The target was CopZ, a small bacterial copper chaperone whose two nearby cysteines, Cys15 and Cys18, form the classic metal-binding motif of this protein family. The binder was a nanobody. Every structure and every ranking described here was computed, not measured, so the predicted effects on binding may turn out to be mistaken.

Target sequence: MANKTITLDVTGMSCDGCVKAVRAALTGVEGVSEADVNLESHTAVVTYDDSTATVETMIAEVEDFGYGAARQN

Starting nanobody sequence: QVQLVESGGGLVRTGGSLRLSCAASGSIIRRHPVKWYRQAPGLQREWIATITPPGRTFYASSVEGRFTGSRENEETVYLYLNNLEPEDTAVYYCEVFDARERRSYWGQGTQVTVSS

Modelled complex:
């Protein structure tokens, strides 16, 4: 199984409802199996199949929900 | 200057319904999640609903199944309150967080009172 994990910096989260929304955006991307969204650290740790999902699609979906996302360096 | 204005509150009996609205000047509602909160006297403000720009909705368990949020246009978001109970009595607020400014914008609130 070729699952990968990436951490995204997420901006715009201010409450538990934001965490639910960002998690839903990420898990709604085909190929994403888990999204561990943390309000306090402003991050999402995403487990995904990189043959199916791309980080660019994850970022775009989070942005479509009105939040910001970027690869963590 | 960004301003949010809630309206639609009032006095209803148990089992009644109300429609709240959150209107904003400018485009802030169009591109940001709109959150609904409520605060009963003596209690902390409670998050109850989030309506995302594409119209996806998320609810606190206390209101799920009874409250429905929607976006009707780029400047207004609604919250439909159904099957109201006395415990829903509170001031209801809408809020938008602007990540660029790291700042929350709140309305002044609209009172909902549910009588038994």
């Amino acid at each position: 199984m070729a699952n990968k994990t990436i951490t995204l910096d997420v901006t715009g989260m201010s409450c538990d409802g934001c965490v639910k929304a960002v998690r839903a955006a990420l898990t709604g991307v085909e190929g994403v199996s888990e999204a561990d969204v943390n309000l306090e650290s402003h991050t999402a740790v995403v487990t995904y199949d990189d043959s199916t999902a791309t980080v660019e699609t994850m970022i775009a979906e989070v942005e479509d929900f009105g939040y910001g996302a970027a690869r963590q360096n | 200057q960004v301003q949010l204005v809630e309206s639609g509150g009032g006095l209803v009996r148990t089992g009644g319904s109300l429609r709240l609205s959150c209107a904003a000047s400018g485009s802030i509602i169009r591109r940001h999640p709109v959150k609904w909160y409520r605060q009963a006297p003596g209690l902390q403000r409670e998050w109850i609903a989030t309506i995302t720009p594409p119209g996806r909705t998320f609810y606190a368990s206390s209101v799920e199944g009874r409250f429905t949020g929607s976006r009707e246009n780029e400047e207004t978001v609604y919250l439909y309150l159904n099957n109201l109970e006395p415990e829903d009595t509170a001031v209801y607020y809408c809020e938008v967080f602007d990540a660029r400014e790291r700042r929350s914008y709140w309305g002044q609130g609209t009172q909902v009172t549910v009588s038994s």

Residues were numbered sequentially along each chain, not by an antibody scheme. In the starting model, the nanobody sat over the metal-site loop of CopZ, the helix that follows it, and the end of the second helix around Phe65. CDR2 supplied most of the contacts: Thr52, Pro53, Pro54, Arg56 and Phe58 all packed against Phe65 of the target, and Phe58 also reached Lys20, Ala21 and Ala24. The backbone of Tyr59 hydrogen-bonded to Lys20. From CDR1, Pro33 covered Gly66 and Tyr67 while Lys35 lay against Cys18. Framework Trp47 packed on Cys15 and Gly17, and CDR3 placed Phe97 on Gly12 and Ser14 and Ala99 on Thr11. This design was the first baseline.

The first variant carried Phe58→Tyr, in CDR2. It ranked level with the baseline in silico, and the baseline was kept. Phe58 had packed on Lys20, Ala21, Ala24 and Phe65 of the target; in a different overall pose, Tyr58 instead packed on Asp64 and Phe65 and hydrogen-bonded to Asp64. The new polar contact may have offset the lost apolar ones, since tyrosine keeps the aromatic ring and adds a hydroxyl.

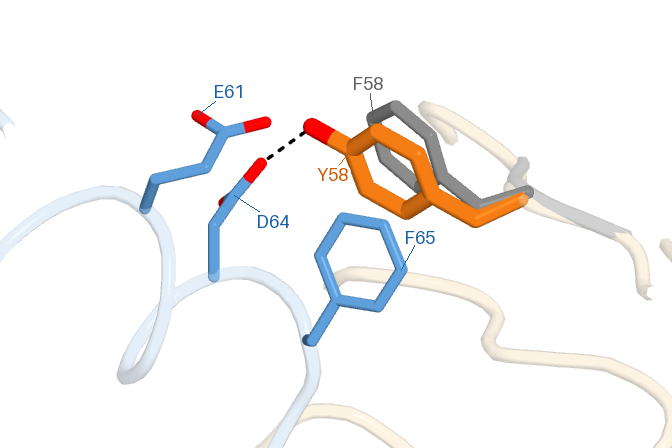
Phe58→Tyr, with the old side chain in gray, the new one in orange and target residues Glu61, Asp64 and Phe65 in blue; the old binder is laid onto the new pose. Only one of the repeated predictions is pictured each time, with dashes for its possible hydrogen bonds; a bond that most other predictions lack is treated as absent in the text.

Pro53→Arg, also in CDR2, was the next mutation. The variant was predicted to bind about as well as the baseline, which stayed in place. Pro53 had packed on Phe65 and Gly66 of CopZ, whereas Arg53 formed a salt bridge with Asp64. Opposite charges suit each other, but the gain probably came at the cost of the apolar packing.

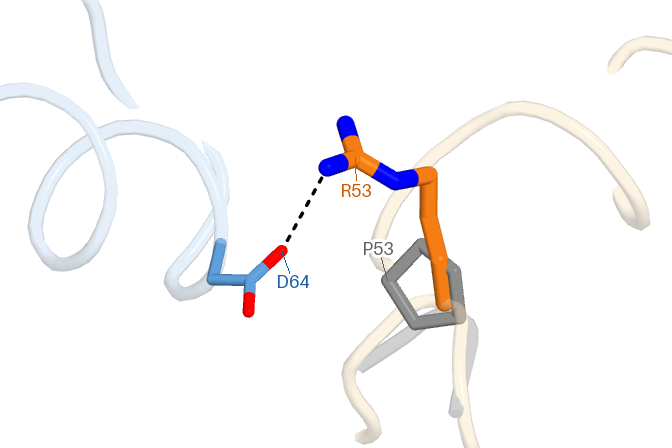
Pro53→Arg beside target residue Asp64, with the old binder laid onto the new pose.

In CDR3, Phe97→Arg was then modelled. This variant underperformed the baseline in silico and was not carried forward. Phe97 had packed on Gly12 and Ser14 in the target's metal-site loop; the position of Arg97 could not be modelled reliably, so its contacts are unknown. One possible reason is that a charged side chain had no acidic partner among the residues Phe97 had touched.

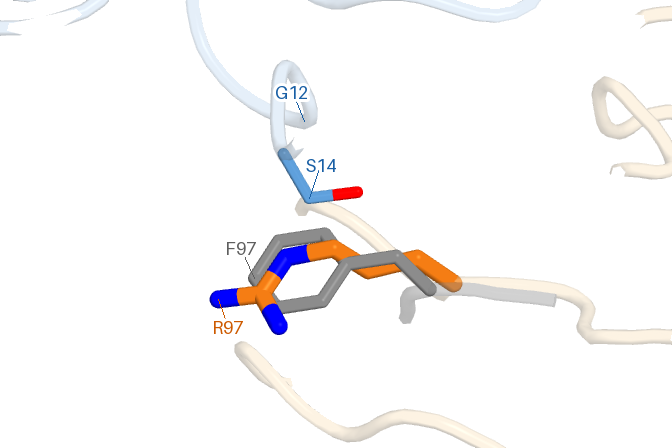
Phe97→Arg near target residues Gly12 and Ser14.

Arg31→Lys altered a CDR1 residue at the edge of the interface. The variant and the baseline ranked about equally in silico, and the baseline was retained. Arg31 had made only marginal contact with Gly66 of the target, and Lys31 made no lasting contact at all, although the pose differed. With the positive charge conserved and so little contact to lose, a neutral prediction is unsurprising.

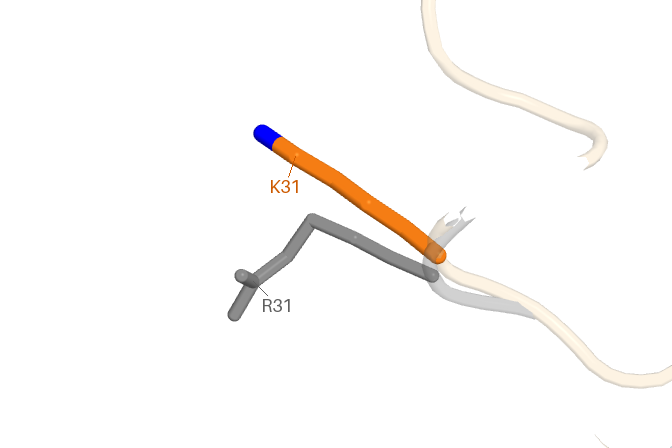
Arg31→Lys, with the old binder laid onto the new pose and no target residue close enough to be drawn.

The next variant returned to CDR2 with Pro53→Leu. It was predicted to bind far better than the baseline, and it became the new baseline. Pro53 had packed on Phe65 and Gly66 of the target; Leu53 kept both contacts and added a hydrogen bond between its own backbone and that of Phe65. The likely benefit was apolar packing combined with a backbone bond, which proline, lacking a backbone N–H, is less equipped to form.

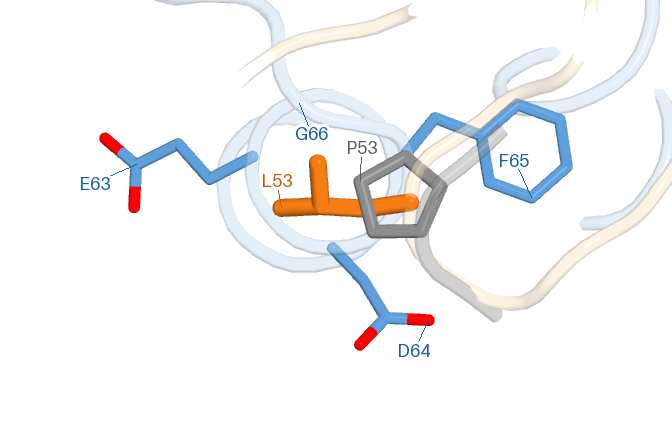
Pro53→Leu, with target residues Glu63, Asp64, Phe65 and Gly66.

Leu53→Tyr then placed an aromatic residue at the same position. The variant ranked worse than the baseline in silico, so Leu53 was kept. The backbone bond to Phe65 and the packing on Phe65 and Gly66 disappeared, leaving Tyr53 only grazing Asp64 and Phe65 of the target. Elsewhere, Phe97 no longer packed on Ser14. The bulkier, more polar tyrosine may simply have fitted this surface less well than leucine.

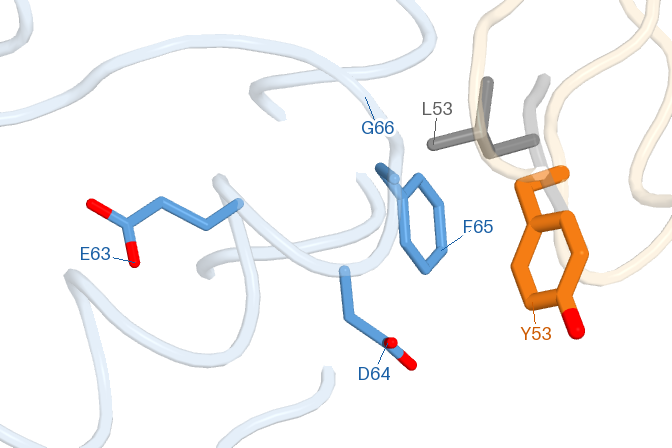
Leu53→Tyr, with target residues Glu63, Asp64, Phe65 and Gly66.

In CDR3, Glu95→Val replaced an acidic side chain with a small apolar one. The variant was predicted to bind far worse, and the baseline was unchanged. Glu95 had made only slight contact with Ser14 of the target, and the placement of Val95 was too uncertain to interpret. Valine cannot offer the charge or side-chain hydrogen bonding of glutamate, but the contacts alone do not account for so large a drop.

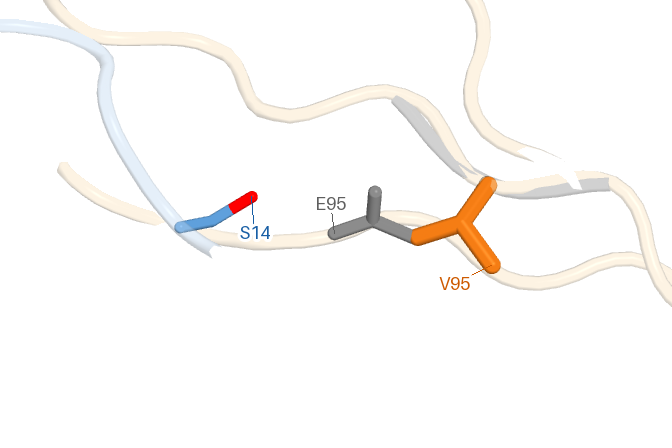
Glu95→Val near target residue Ser14, with the variant laid onto the earlier design's pose.

Arg56→Tyr changed a CDR2 residue that packed on Phe65 of CopZ. It far underperformed the baseline in silico and was dropped. Tyr56 held no stable contact with the target, and the whole pose shifted: Pro33 moved from Tyr67 to Phe65, while Lys35 lost Cys18 and Thr50 lost Gly17. Arginine's longer, more flexible chain may have been better able to lie along Phe65 than tyrosine's rigid ring.

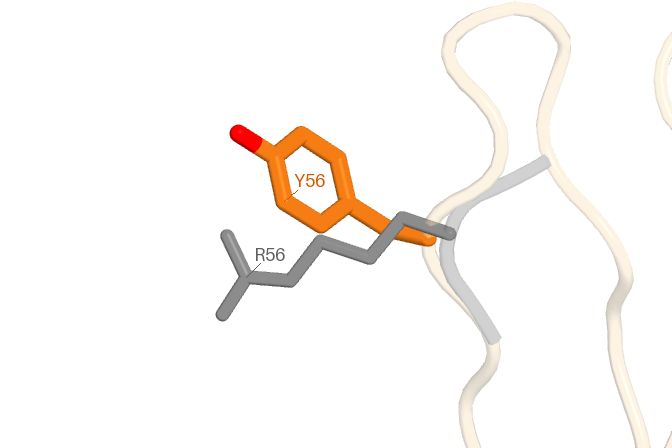
Arg56→Tyr, with the old binder laid onto the new pose and no target residue close enough to be drawn.

Thr50→Val, at the start of CDR2, was modelled next. The variant outperformed the baseline in silico and replaced it, so Val50 was carried forward alongside Leu53. Both Thr50 and Val50 packed on Gly17 of the target, so the contacts themselves show no gain. The two side chains are similar in size, and the improvement may reflect the removal of a hydroxyl that had no partner on the target.

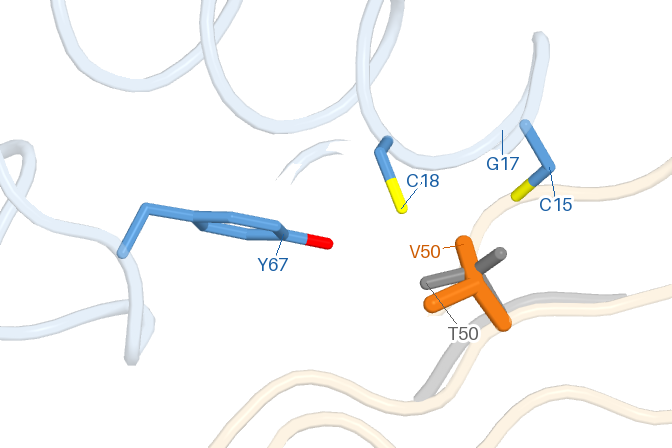
Thr50→Val, with target residues Cys15, Gly17, Cys18 and Tyr67.

Leu53→Tyr was then repeated, now in the presence of Val50. This variant ranked far worse than the baseline in silico, and Leu53 remained. Here Tyr53 retained the backbone-to-backbone hydrogen bond with Phe65 but lost the packing on Phe65 and Gly66 of the target; Trp47 also gave up its contact with Lys20. The backbone bond therefore seemed insufficient without good side-chain packing.

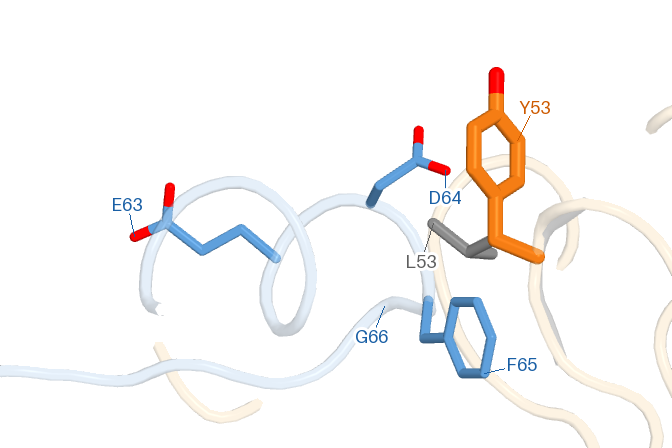
Leu53→Tyr in the Val50 background, with target residues Glu63, Asp64, Phe65 and Gly66.

Phe58→Thr replaced the large CDR2 aromatic with a small polar residue. It was predicted to bind far worse than the baseline, which was retained. Phe58 had packed on Lys20, Ala21, Ala24 and Phe65 of CopZ; Thr58 only skimmed Ala21 and Phe65. The pose shifted, with Pro33 exchanging Tyr67 for Asp64 and Phe65. Lys35 left Cys15 and Cys18, and its side chain hydrogen-bonded to the backbone of Gly66. Threonine was probably too small to fill the space left by phenylalanine.

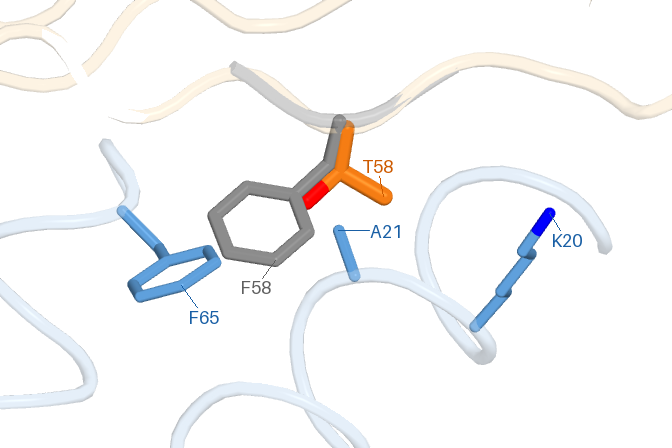
Phe58→Thr, with target residues Lys20, Ala21 and Phe65 and the old binder laid onto the new pose.

Thr57→Val lay next door in CDR2. The variant matched the baseline in predicted binding, and the baseline stood. Neither Thr57 nor Val57 made a lasting contact with the target, which fits the neutral result. The one recorded change was at a distance, where Lys35 gained a hydrogen bond to Ser14 of CopZ without any clear benefit to the ranking.

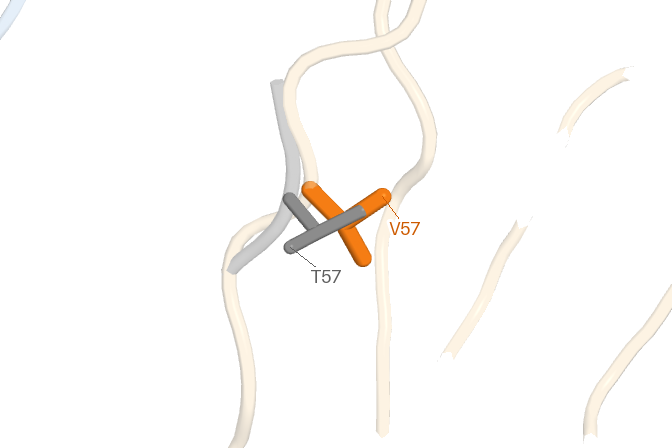
Thr57→Val, with no target residue close enough to be drawn.

Position 58 was changed again, this time by Phe58→Ser. The variant ranked far below the baseline in silico, and Phe58 was kept. Ser58 still packed on Phe65 of the target but lost Lys20, Ala21 and Ala24. The pose shifted much as it had with threonine: Pro33 left Tyr67 for Asp64 and Phe65, and Lys35 traded Cys15 and Cys18 for a side-chain hydrogen bond to the backbone of Gly66. Serine, smaller still and polar, likely left the apolar patch poorly covered.

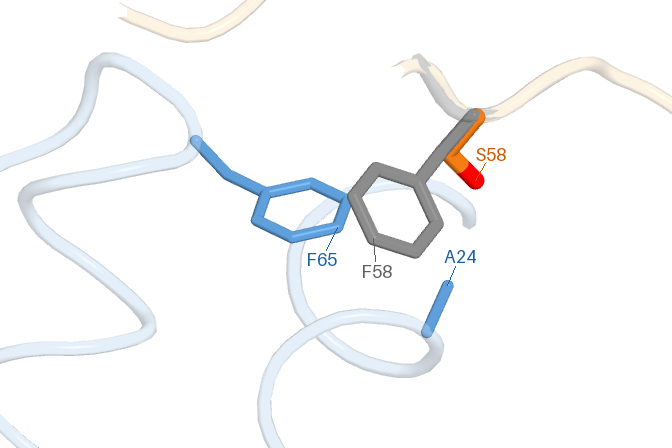
Phe58→Ser, with target residues Ala24 and Phe65 and the old binder laid onto the new pose.

Phe97→Gln put an uncharged polar residue into CDR3. Its predicted binding was about the same as the baseline's, so Phe97 stayed. Gln97 still packed on Gly12 and Ser14 of the target. Glu95 gained a hydrogen bond to Ser14, while Lys35 lost its packing on Cys15. Glutamine is neutral and reasonably long, which may be why it could stand in for phenylalanine against these small loop residues.

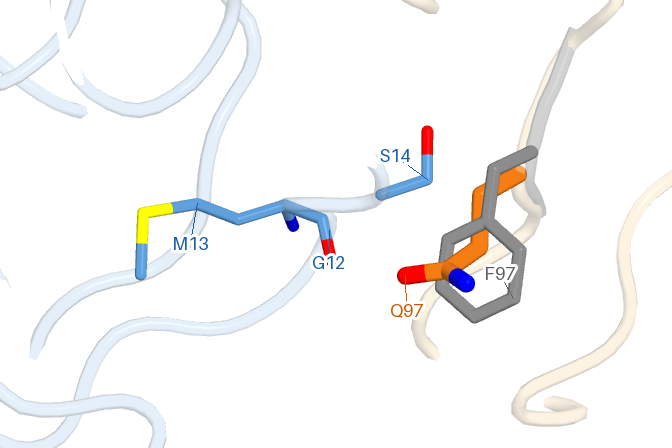
Phe97→Gln, with target residues Gly12, Met13 and Ser14.

Lys35→Val changed a CDR1 residue facing the metal-site cysteines. The variant was predicted to bind better than the baseline and became the new one, joining Val35 to Val50 and Leu53. Lys35 had packed on Cys15 and Cys18 of the target; Val35 kept only Cys15, but Glu95 now hydrogen-bonded to Ser14. Removing a positive charge that had no acidic partner here may have helped, as a small apolar side chain suits packing against cysteine.

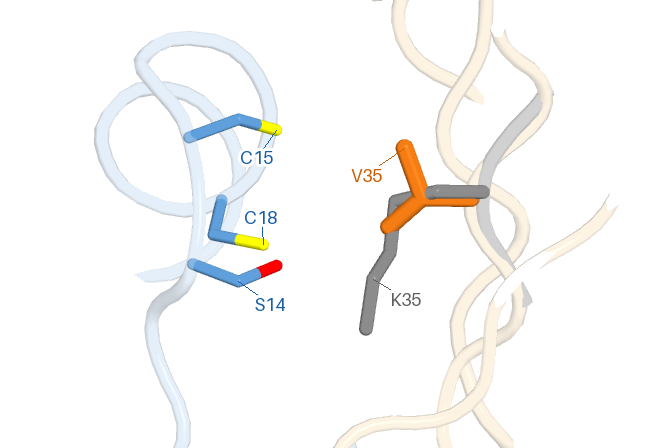
Lys35→Val, with target residues Ser14, Cys15 and Cys18.

Phe58→Ile exchanged the aromatic ring for a branched aliphatic chain. The variant ranked on a par with the baseline in silico, and Phe58 was retained. Ile58 packed on Lys20 and Ala21 of CopZ but no longer on Ala24 or Phe65, and the backbone hydrogen bond from Tyr59 to Lys20 was lost. Isoleucine is still sizeable and apolar, which may have compensated for the missing contacts.

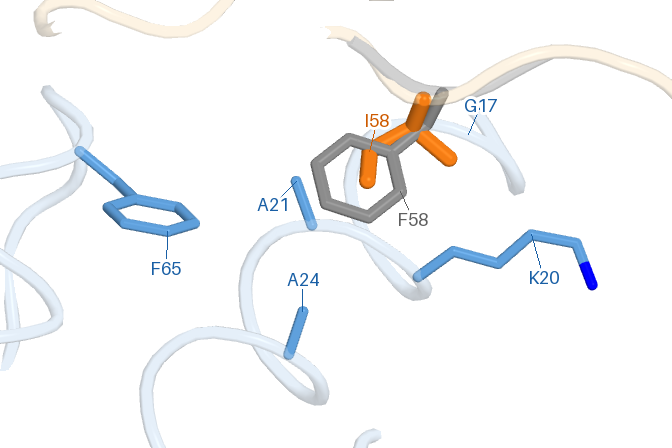
Phe58→Ile, with target residues Gly17, Lys20, Ala21, Ala24 and Phe65.

Leu53→Pro restored the original residue at position 53 while keeping Val35 and Val50. It was predicted to bind worse than the baseline, so Leu53 stayed. Pro53 packed on Phe65 and Gly66 of the target, as leucine had, but the backbone hydrogen bond with Phe65 was gone, and Phe97 lost its contact with Ser14. With the packing at position 53 preserved, the missing backbone bond is a plausible part of the cost.

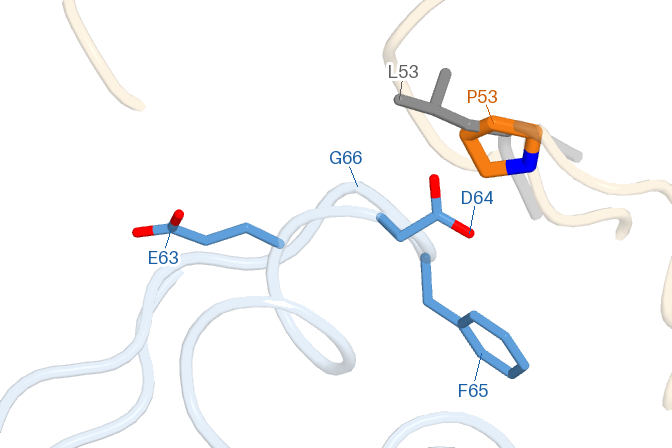
Leu53→Pro, with target residues Glu63, Asp64, Phe65 and Gly66.

Leu53→Lys introduced a long, positively charged side chain at the same position. This variant and the baseline were predicted to bind about equally well, and the baseline was not replaced. Lys53 kept the backbone hydrogen bond with Phe65 and the packing on Phe65 and Gly66, and also packed on Asp64 of the target. Its long hydrocarbon portion may have substituted for leucine, with no evident extra benefit from the charge near Asp64.

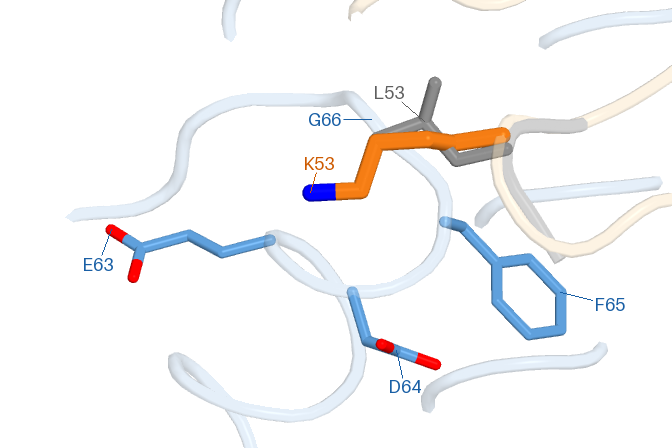
Leu53→Lys, with target residues Glu63, Asp64, Phe65 and Gly66.

The best design overall therefore combined Lys35→Val + Thr50→Val + Pro53→Leu, and it was predicted to bind far better than the starting nanobody. In its model, Leu53 joined Phe65 through both packing and a backbone bond, Val50 lay on Gly17, Val35 lay on Cys15, and Glu95 hydrogen-bonded to Ser14. Phe58 still covered Lys20, Ala21, Ala24 and Phe65 of the target.

Final nanobody sequence: QVQLVESGGGLVRTGGSLRLSCAASGSIIRRHPVVWYRQAPGLQREWIAVITLPGRTFYASSVEGRFTGSRENEETVYLYLNNLEPEDTAVYYCEVFDARERRSYWGQGTQVTVSS

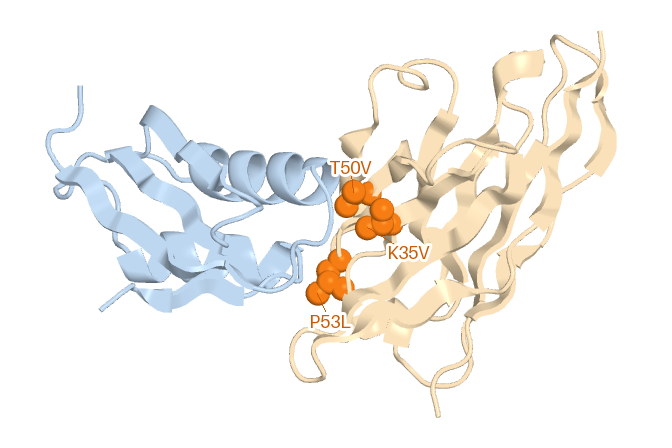
The whole final complex, with CopZ in pale blue, the nanobody in pale orange and the side chains that differ from the start shown as orange spheres.

Taken together, the predictions favored a binder that covers Phe65 of CopZ and its neighbors with a well-packed CDR2. Position 53 appeared to want a side chain that packs on Phe65 and Gly66 while its backbone bonds to Phe65: leucine and lysine did both and ranked alike, proline lacked the bond, and tyrosine ranked poorly in both backgrounds. Position 58 needed bulk. Phenylalanine, tyrosine and isoleucine ranked about equally, whereas threonine and serine were predicted to be costly.

Around the metal-site loop, small apolar residues were favored at positions 35 and 50, although the contacts explain the gain at 50 only weakly. Position 97 tolerated phenylalanine or glutamine but not arginine, which argues for a neutral side chain against Gly12 and Ser14. Glu95 and Arg56 were best left alone, though each conclusion rests on a single replacement. Positions 31 and 57 made little or no contact, and the single change tried at each was neutral. Pro33, Trp47, Thr52, Pro54, Tyr59 and Ala99 also touched the target in the final model, but they were never varied, so their individual importance remains open.